# Reading a nanobody interface on HmoA

The surface we are looking at is a stretch of helices and a neighboring strand on HmoA, a heme-degrading monooxygenase from Actinomycetes. A nanobody covers it, mainly with CDR2 and CDR3. Every structure and effect on binding here is computed, and none comes from a laboratory test.

Here is the target: MITLVNKVTVTGDLAEFERAHSAVAEFMRVQPGARRFQLLRSAEDPTVFVEVAEWESRDHHARALAAPGFYERAGVMRSLAEFERAMYDVVRTEEPSSGA

And here is the starting nanobody: QVQLVESGGGLVQAGGSLRLSCAASGNTSNYIAMGWYRQTPGSQRELVATIFRLTTTGAGNTNYVDSVKGRFTISGDNAKNTVYLQMSSLKPEDTAVYYCNLRLDNPKSYPPDLYWGQGTQVTVSS

The predicted pose of the binder on its target:
């Protein structure tokens, strides 16, 4: 399990970014090893997002980036936003205690 | 600036062999994958083989299109930033311009940067 964290600062049209991101996410979530994807929007700055994408492994993610159709969907993103991404291992997950 | 230079193409009789080389220069330390594509006039580039820079050891770091499985082998030499395509049992339908490709992970851009070589001609005569 590996987690990709991608800070996104939208510099183009927000609606176009959201549509482009949705198209890429739809493509990526059917790729082998894709897990949970989340797109978070900053509460303080509506042009700032963080994508958190879970993949079964680094190798699965690398294969998805080379899959046919990826660049056709993702290419426009270069003109819509600035990116800063890195990969993380989950060290710990803490769930709240509930007596329900 | 990344540059890719292909070599090793040429004319060969059916059943013969060729070894293509692709040397990468520039800052390639973050590459995700390198590969070979081929193209005939009037068609789009077709994937032939990919080699991934995987973090785990073992099988599965290469991928091939079905038409070349068992005949072509992709390999890499990280010390030379070079990938090879060993082509055996060549057929006339393998005739094409072969292009090297590199996908570079740049954490400040998306999608990953995509680089192509100039191509090398492979001609298989019957």
């Amino acid at each position: 399990m590996i987690t990709l964290v991608n800070k996104v600062t939208v510099t183009g049209d927000l609606a176009e970014f959201e549509r482009a991101h949705s198209a890429v996410a739809e493509f990526m979530r059917v790729q082998p090893g894709a897990r949970r994807f989340q797109l978070l929007r900053s509460a303080e700055d509506p042009t700032v997002f963080v994508e958190v994408a879970e993949w079964e492994s680094r190798d699965h993610h690398a294969r998805a980036l080379a899959a046919p159709g990826f660049y056709e969907r993702a290419g426009v993103m270069r003109s819509l936003a600035e990116f800063e991404r890195a990969m993380y291992d989950v060290v710990r997950t803490e769930e709240p205690s509930s007596g329900a | 600036q990344v540059q890719l230079v292909e070599s090793g193409g040429g004319l060969v009789q059916a059943g013969g062999s060729l070894r293509l080389s692709c040397a990468a220069s520039g800052n390639t330390s973050n590459y995700i994958a390198m590969g070979w594509y081929r193209q005939t006039p009037g068609s789009q580039r077709e994937l032939v083989a990919t080699i991934f820079r995987l973090t785990t050891t073992g099988a599965g770091n290469t991928n091939y299109v079905d038409s070349v499985k068992g005949r072509f082998t992709i390999s890499g030499d990280n010390a030379k930033n070079t990938v090879y395509l060993q082509m055996s049992s060549l057929k006339p339908e393998d005739t094409a311009v072969y292009y090297c490709n590199l996908r570079l992970d740049n954490p400040k851009s998306y999608p990953p940067d995509l680089y192509w070589g100039q191509g090398t001609q492979v001609t298989v005569s019957s």

We number each chain sequentially, without an antibody scheme. In each round, a script swaps residues on the nanobody, and we compare the result with the running best, initially this starting design.

## Round 1: K108R+P111L

All told, the K108R+P111L variant is predicted to bind no differently. Both swaps are in CDR3, where position 108 only grazes the target. Leucine at 111 keeps proline's packing on the target's F70, Y71, A74 and G75, and trades a backbone hydrogen bond to R78 for packing. The binder's N106 and S109 lose hydrogen bonds to target R85. Neither swap is kept.

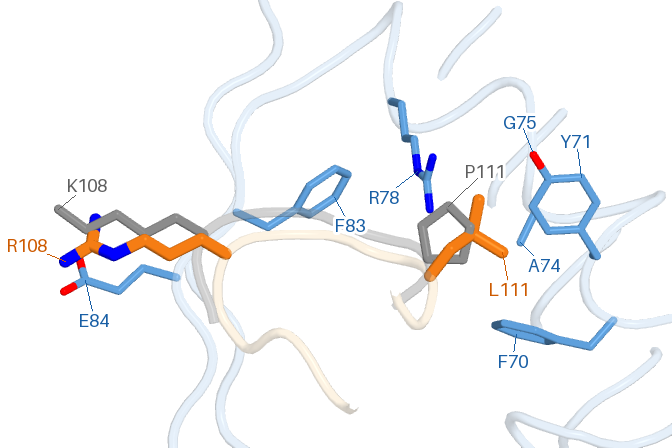
K108R+P111L beside target F70, Y71, R78 and F83, with old side chains gray, new ones orange and target residues blue. In every panel, a dashed line is a polar contact in that particular model; the discussion ignores those that don't recur across predictions.

## Round 2: F52Y

F52Y seems not to matter for predicted binding. This CDR2 ring rests on a target helix, at A62, R63 and A66. Tyrosine loses the A62 contact and its hydroxyl finds no partner, so phenylalanine stays.

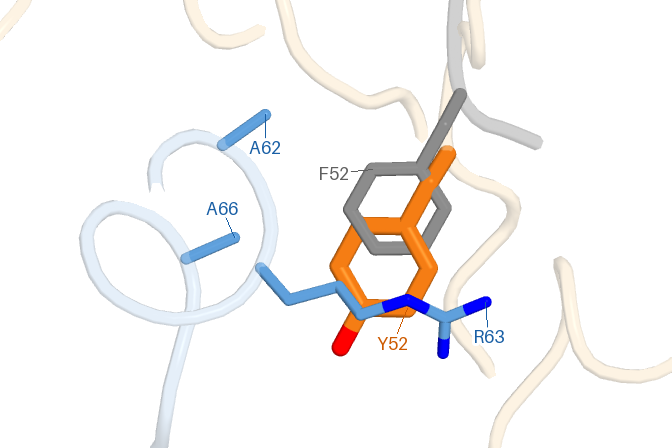
F52Y with target A62, R63 and A66.

## Round 3: L114I

L114I is expected to leave complex formation unaffected. Either side chain packs from CDR3 onto the target's Y71, suggesting that the branching matters little here. We keep leucine.

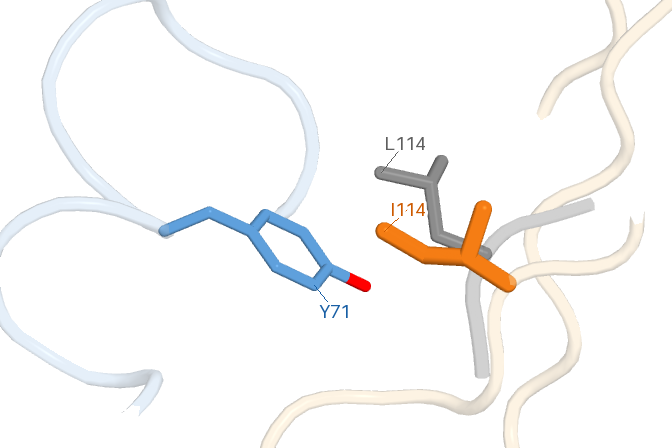
L114I with target Y71.

## Round 4: D113R

As a result of D113R, predicted affinity is lost. This CDR3 aspartate forms a salt bridge with the target's R78. Arginine puts a positive charge beside another positive charge, and repulsion is a plausible cause. Aspartate stays.

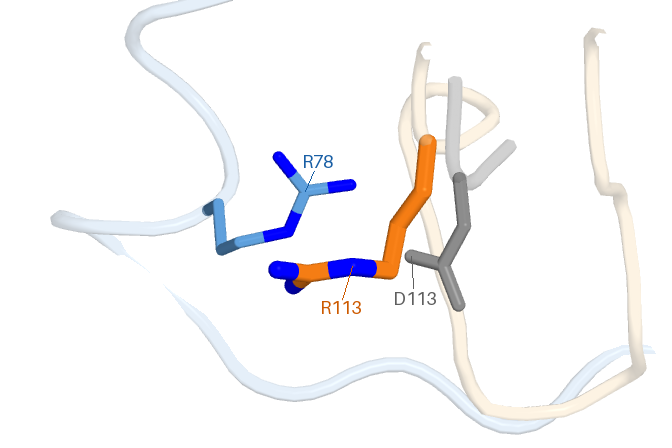
D113R with target R78.

## Round 5: F52E+P112Y

After F52E+P112Y, the binder is predicted to bind far more loosely. Before the swaps, F52 lies on its target helix and CDR3's P112 packs on target L65 and F70. Afterward the model cannot place the nanobody reliably, so we have no new contacts to read and cannot divide the blame. Both are dropped.

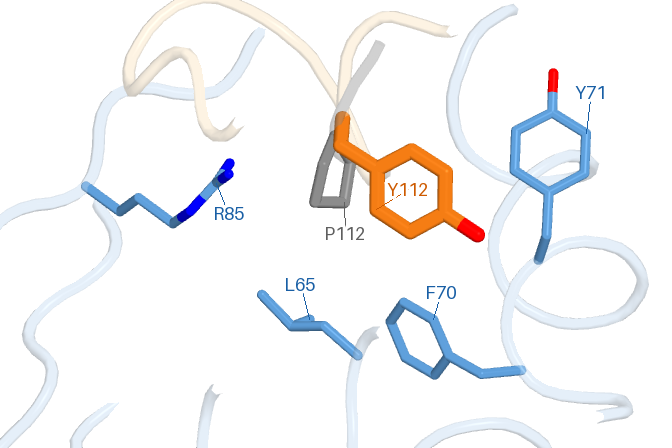
P112Y with target L65, F70, Y71 and R85.

## Round 6: F52L

F52L strengthens predicted binding. Leucine touches less of the target, keeping R63 while giving up A62 and A66. Meanwhile, the binder's R103 gains a hydrogen bond to the backbone of target L65, and P112's backbone gains one to target R78. Perhaps a smaller hydrophobic side chain lets the loops settle better. This is our new running best.

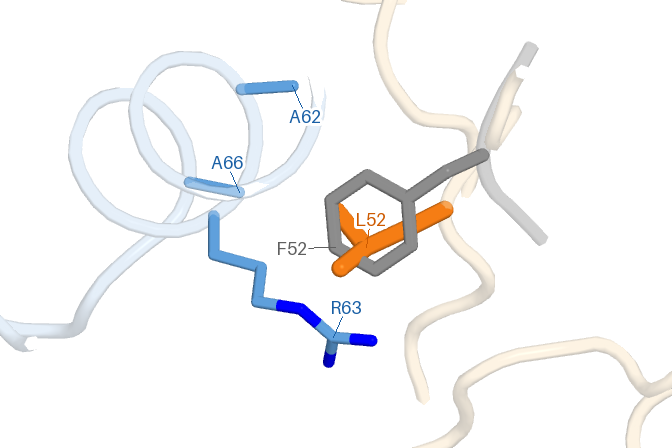
F52L with target A62, R63 and A66.

## Round 7: Y110F

All told, the Y110F variant binds no differently in the model. Phenylalanine preserves this CDR3 ring's packing on target F70, M77 and F83 and its backbone bond with R78, adding V24 and A74. The hydroxyl appears dispensable, but the running best keeps tyrosine.

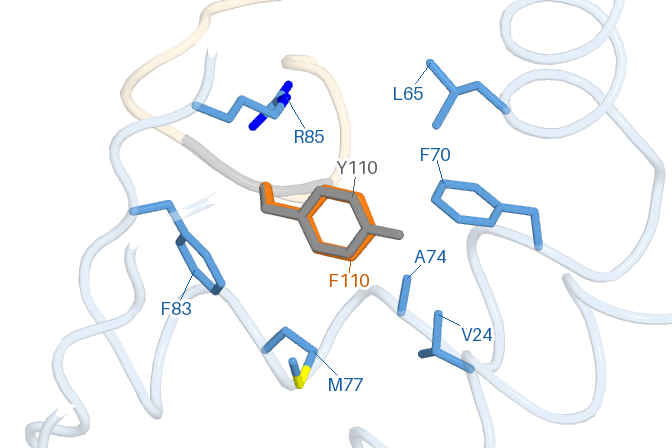
Y110F with target V24, F70, A74, M77 and F83.

## Round 8: T56Q

T56Q seems to make no difference to computed binding. In CDR2, threonine hydrogen-bonds to the target's D59 through both backbone and side chain. Glutamine keeps only the backbone bond, so the side-chain bond probably contributes little. Threonine remains.

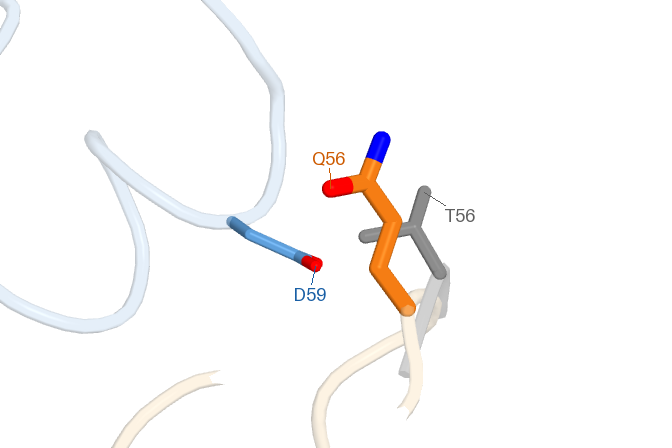
T56Q with target D59.

## Round 9: D113W

D113W likely disfavors complex formation, the model says. Tryptophan packs against the target's R78 but gives up the salt bridge. With round 4, this suggests that the negative charge itself is valuable, and we keep it.

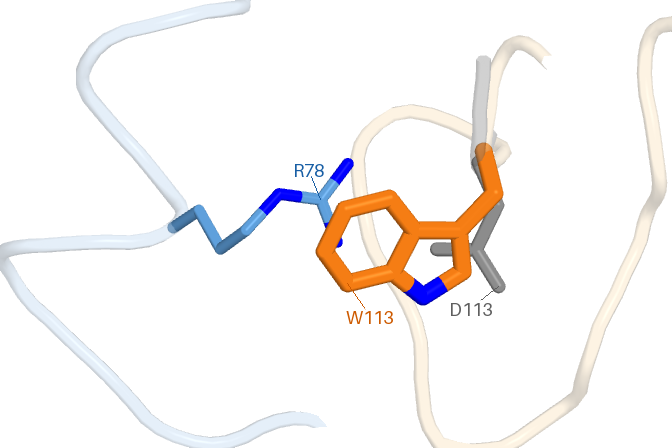
D113W with target R78.

## Round 10: K108R

With K108R alone, predicted affinity is neither gained nor lost. Lysine brushes the target's F83, and arginine brushes E84 as well, without forming a salt bridge. Lysine stays.

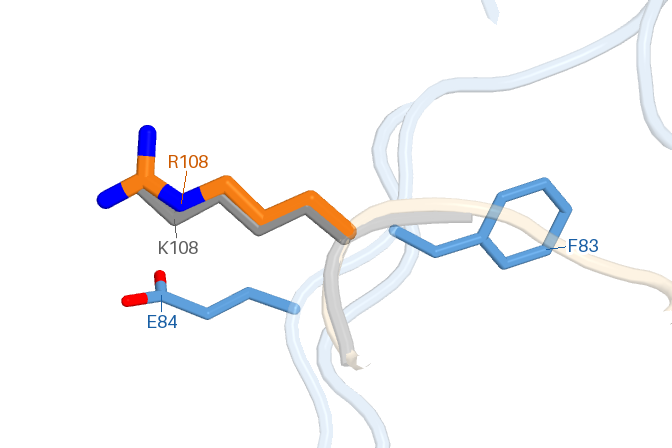
K108R with target F83 and E84.

## Round 11: P111Y

After P111Y, the binder is expected to bind more loosely. Tyrosine keeps the packing on target F70, Y71, A74 and G75 and hydrogen-bonds to R78 through its side chain instead of its backbone. The binder's N106 and S109 lose their bonds to target R85, but that also happens in round 1 without a penalty. The contacts leave this unexplained, though the ring may be too bulky. Proline stays.

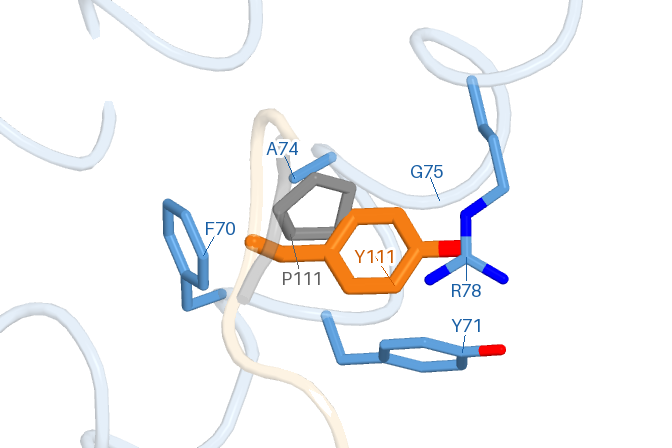
P111Y with target F70, Y71, A74, G75 and R78.

## Round 12: P107Y

P107Y weakens modelled binding. Here CDR3 pairs, backbone to backbone, with R85 on the target's strand. Tyrosine keeps that bond and adds packing on R85, while the binder's N106 loses its bond there. Proline's rigid ring may hold the loop in a useful shape, and it remains.

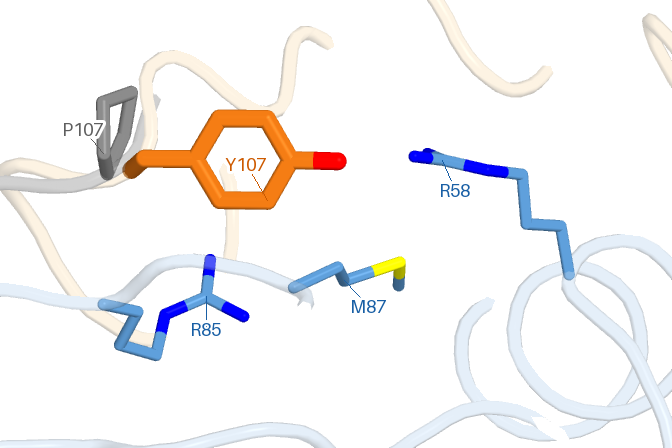
P107Y with target R58, R85 and M87.

## Round 13: L54I+Y110G

All told, the L54I+Y110G variant is predicted to bind much more weakly. In CDR2, leucine packs on the target's D59, whereas isoleucine makes no lasting contact. Glycine at 110 loses the packing on target F70 and M77 and the backbone bond with R78, and only skims F83. Removing the ring is a plausible cause, but the swaps are not separated. Neither is kept.

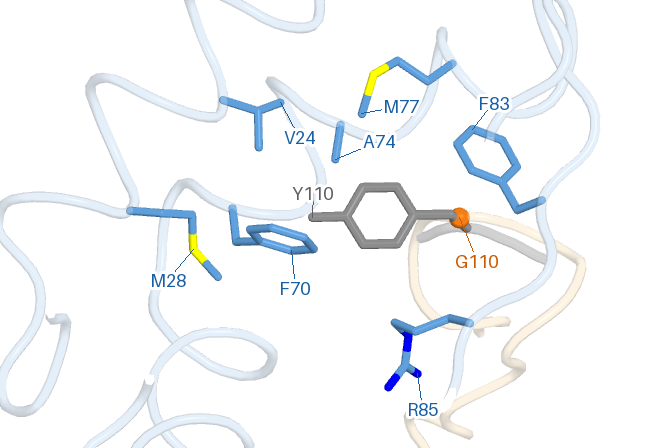
Y110G with target F70, M77, F83 and R85.

## Round 14: R103I

R103I seems to help binding, by the model's account. This CDR3 arginine hydrogen-bonds to the backbone of target L65 and A66 and packs on A66 and Y71. Isoleucine keeps only the packing, while the binder's I32 and L52 regain target A62 and framework L47 reaches target P68. This largely nonpolar patch may prefer a hydrocarbon to a charge. R103I joins the running best.

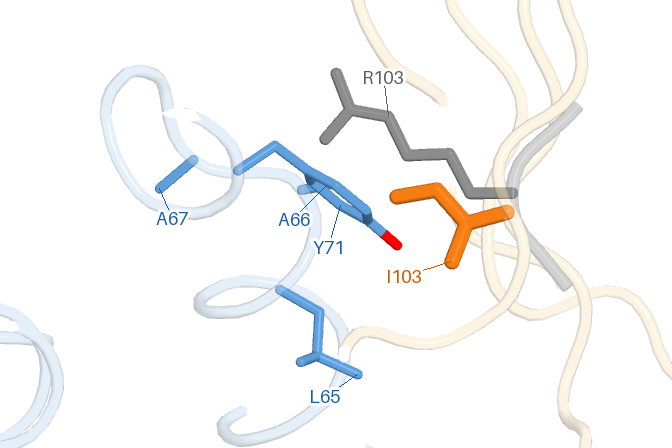
R103I with target L65, A66, A67 and Y71.

## Round 15: P112G

P112G is predicted to disfavor complex formation strongly. Proline packs on the target's L65 and F70, and its backbone hydrogen-bonds to Y71. Glycine loses all of that, bonding to R78 instead, and the binder's Y110 and P111 lose some packing too. Proline probably both fills space and stiffens the loop, and it stays.

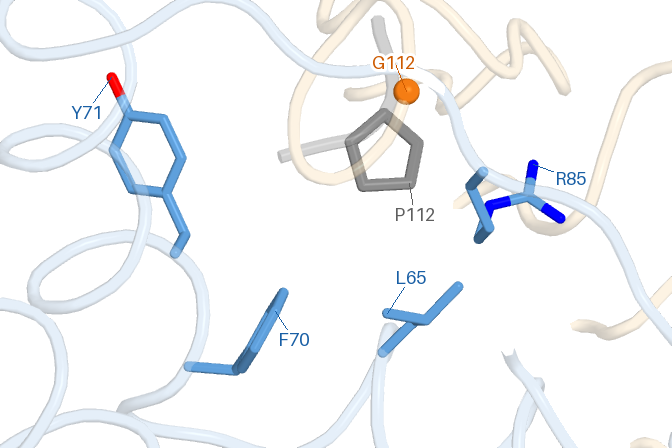
P112G with target L65, F70, Y71 and R85.

## Round 16: L54T+D105E

As a result of L54T+D105E, predicted affinity is gained. Threonine replaces leucine's packing on the target's D59 with a hydrogen bond, a natural match for a carboxylate. In CDR3, the longer glutamate keeps aspartate's salt bridge with target R85, and the binder's Y110 now packs on R85 too. Either swap could be responsible, and both enter the running best.

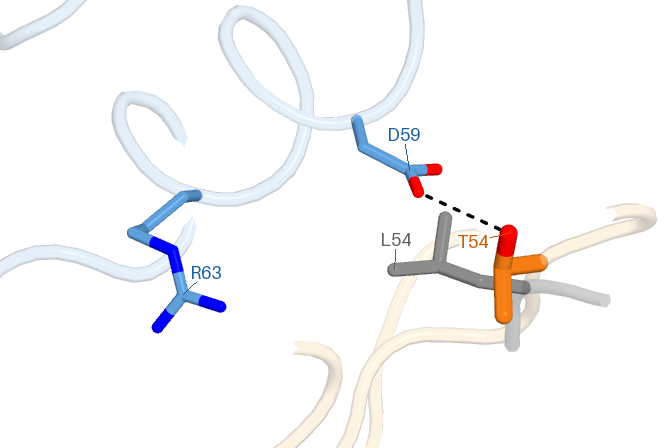
L54T with target D59 and R63.

## Round 17: I103V

After I103V, the binder is expected to bind far more loosely. Valine, just one carbon smaller, still packs on the target's Y71 but loses A66. Arginine and isoleucine both touch A66, so reach may matter, although that small loss hardly explains so large a drop. Isoleucine stays.

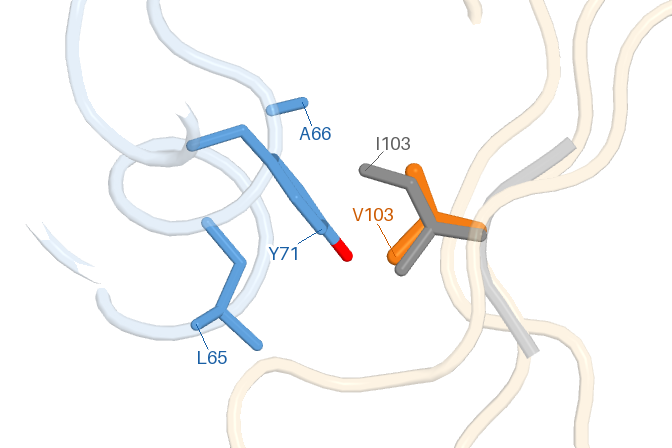
I103V with target L65, A66 and Y71.

## Round 18: K108R

K108R, on this newer background, leaves predicted binding unchanged. Both side chains make only glancing contact with the target's F83, so the position looks peripheral. We keep lysine.

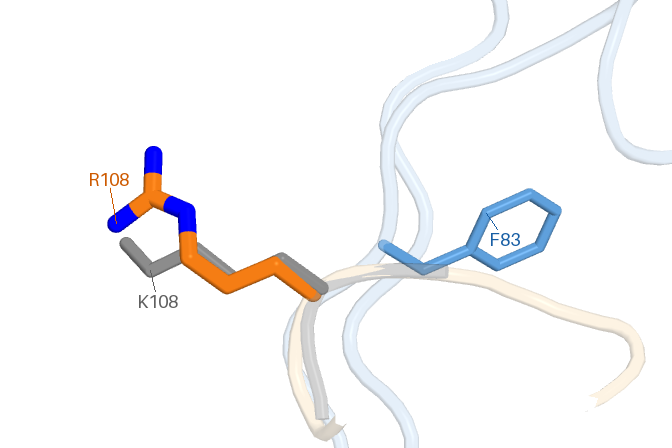
K108R with target F83.

## Round 19: Y110I

All told, the Y110I variant binds more weakly in the model. Isoleucine holds on to target M77 and F83 and the backbone bond with R78, but loses F70 and R85. Since phenylalanine is tolerated, a broad aromatic ring may be what spans this site. Tyrosine stays.

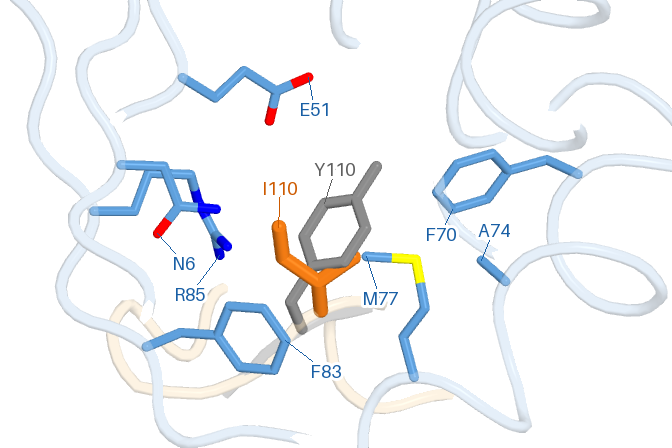
Y110I with target F70, M77, F83 and R85.

## What HmoA wants from a binder

The best design overall comes from round 16 and carries F52L+L54T+R103I+D105E. It is predicted to bind far better than the start, with a confidently modelled interface.

Here is its sequence: QVQLVESGGGLVQAGGSLRLSCAASGNTSNYIAMGWYRQTPGSQRELVATILRTTTTGAGNTNYVDSVKGRFTISGDNAKNTVYLQMSSLKPEDTAVYYCNLILENPKSYPPDLYWGQGTQVTVSS

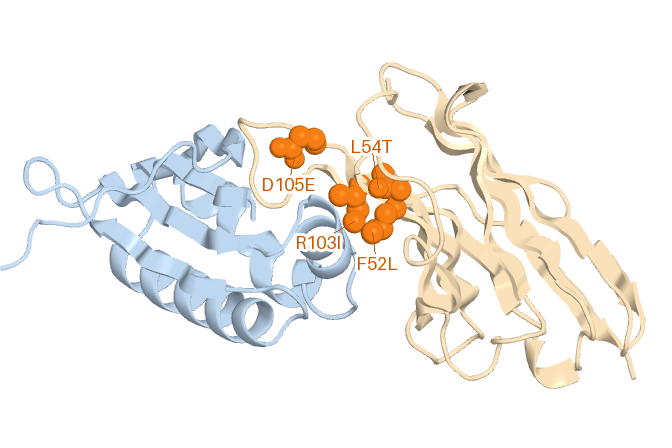
The final complex, with the target pale blue, the binder pale orange and side chains that differ from the start as orange spheres.

The predictions favor a CDR3 that lays hydrophobic side chains on the target's helices. That means tyrosine or phenylalanine at binder position 110, against target F70, M77 and F83; proline at 112, against target L65 and F70; and isoleucine at 103, spanning target A66 and Y71. Proline also suits binder positions 107 and 111, though leucine appears tolerated at 111.

Around that core, the predictions favor acids facing the target's arginines, with the binder's D113 on R78 and E105 on R85. In CDR2 they favor leucine over a ring at 52, and threonine at 54 facing target D59, with the caveat that T54 and E105 are only tested together. Binder positions 56, 108 and 114 accept the substitutes tried.

What the predictions warn against on the binder is giving up the acid at 113, putting tyrosine at 107 or 111, losing the ring at 110, and shrinking 103 to valine or 112 to glycine.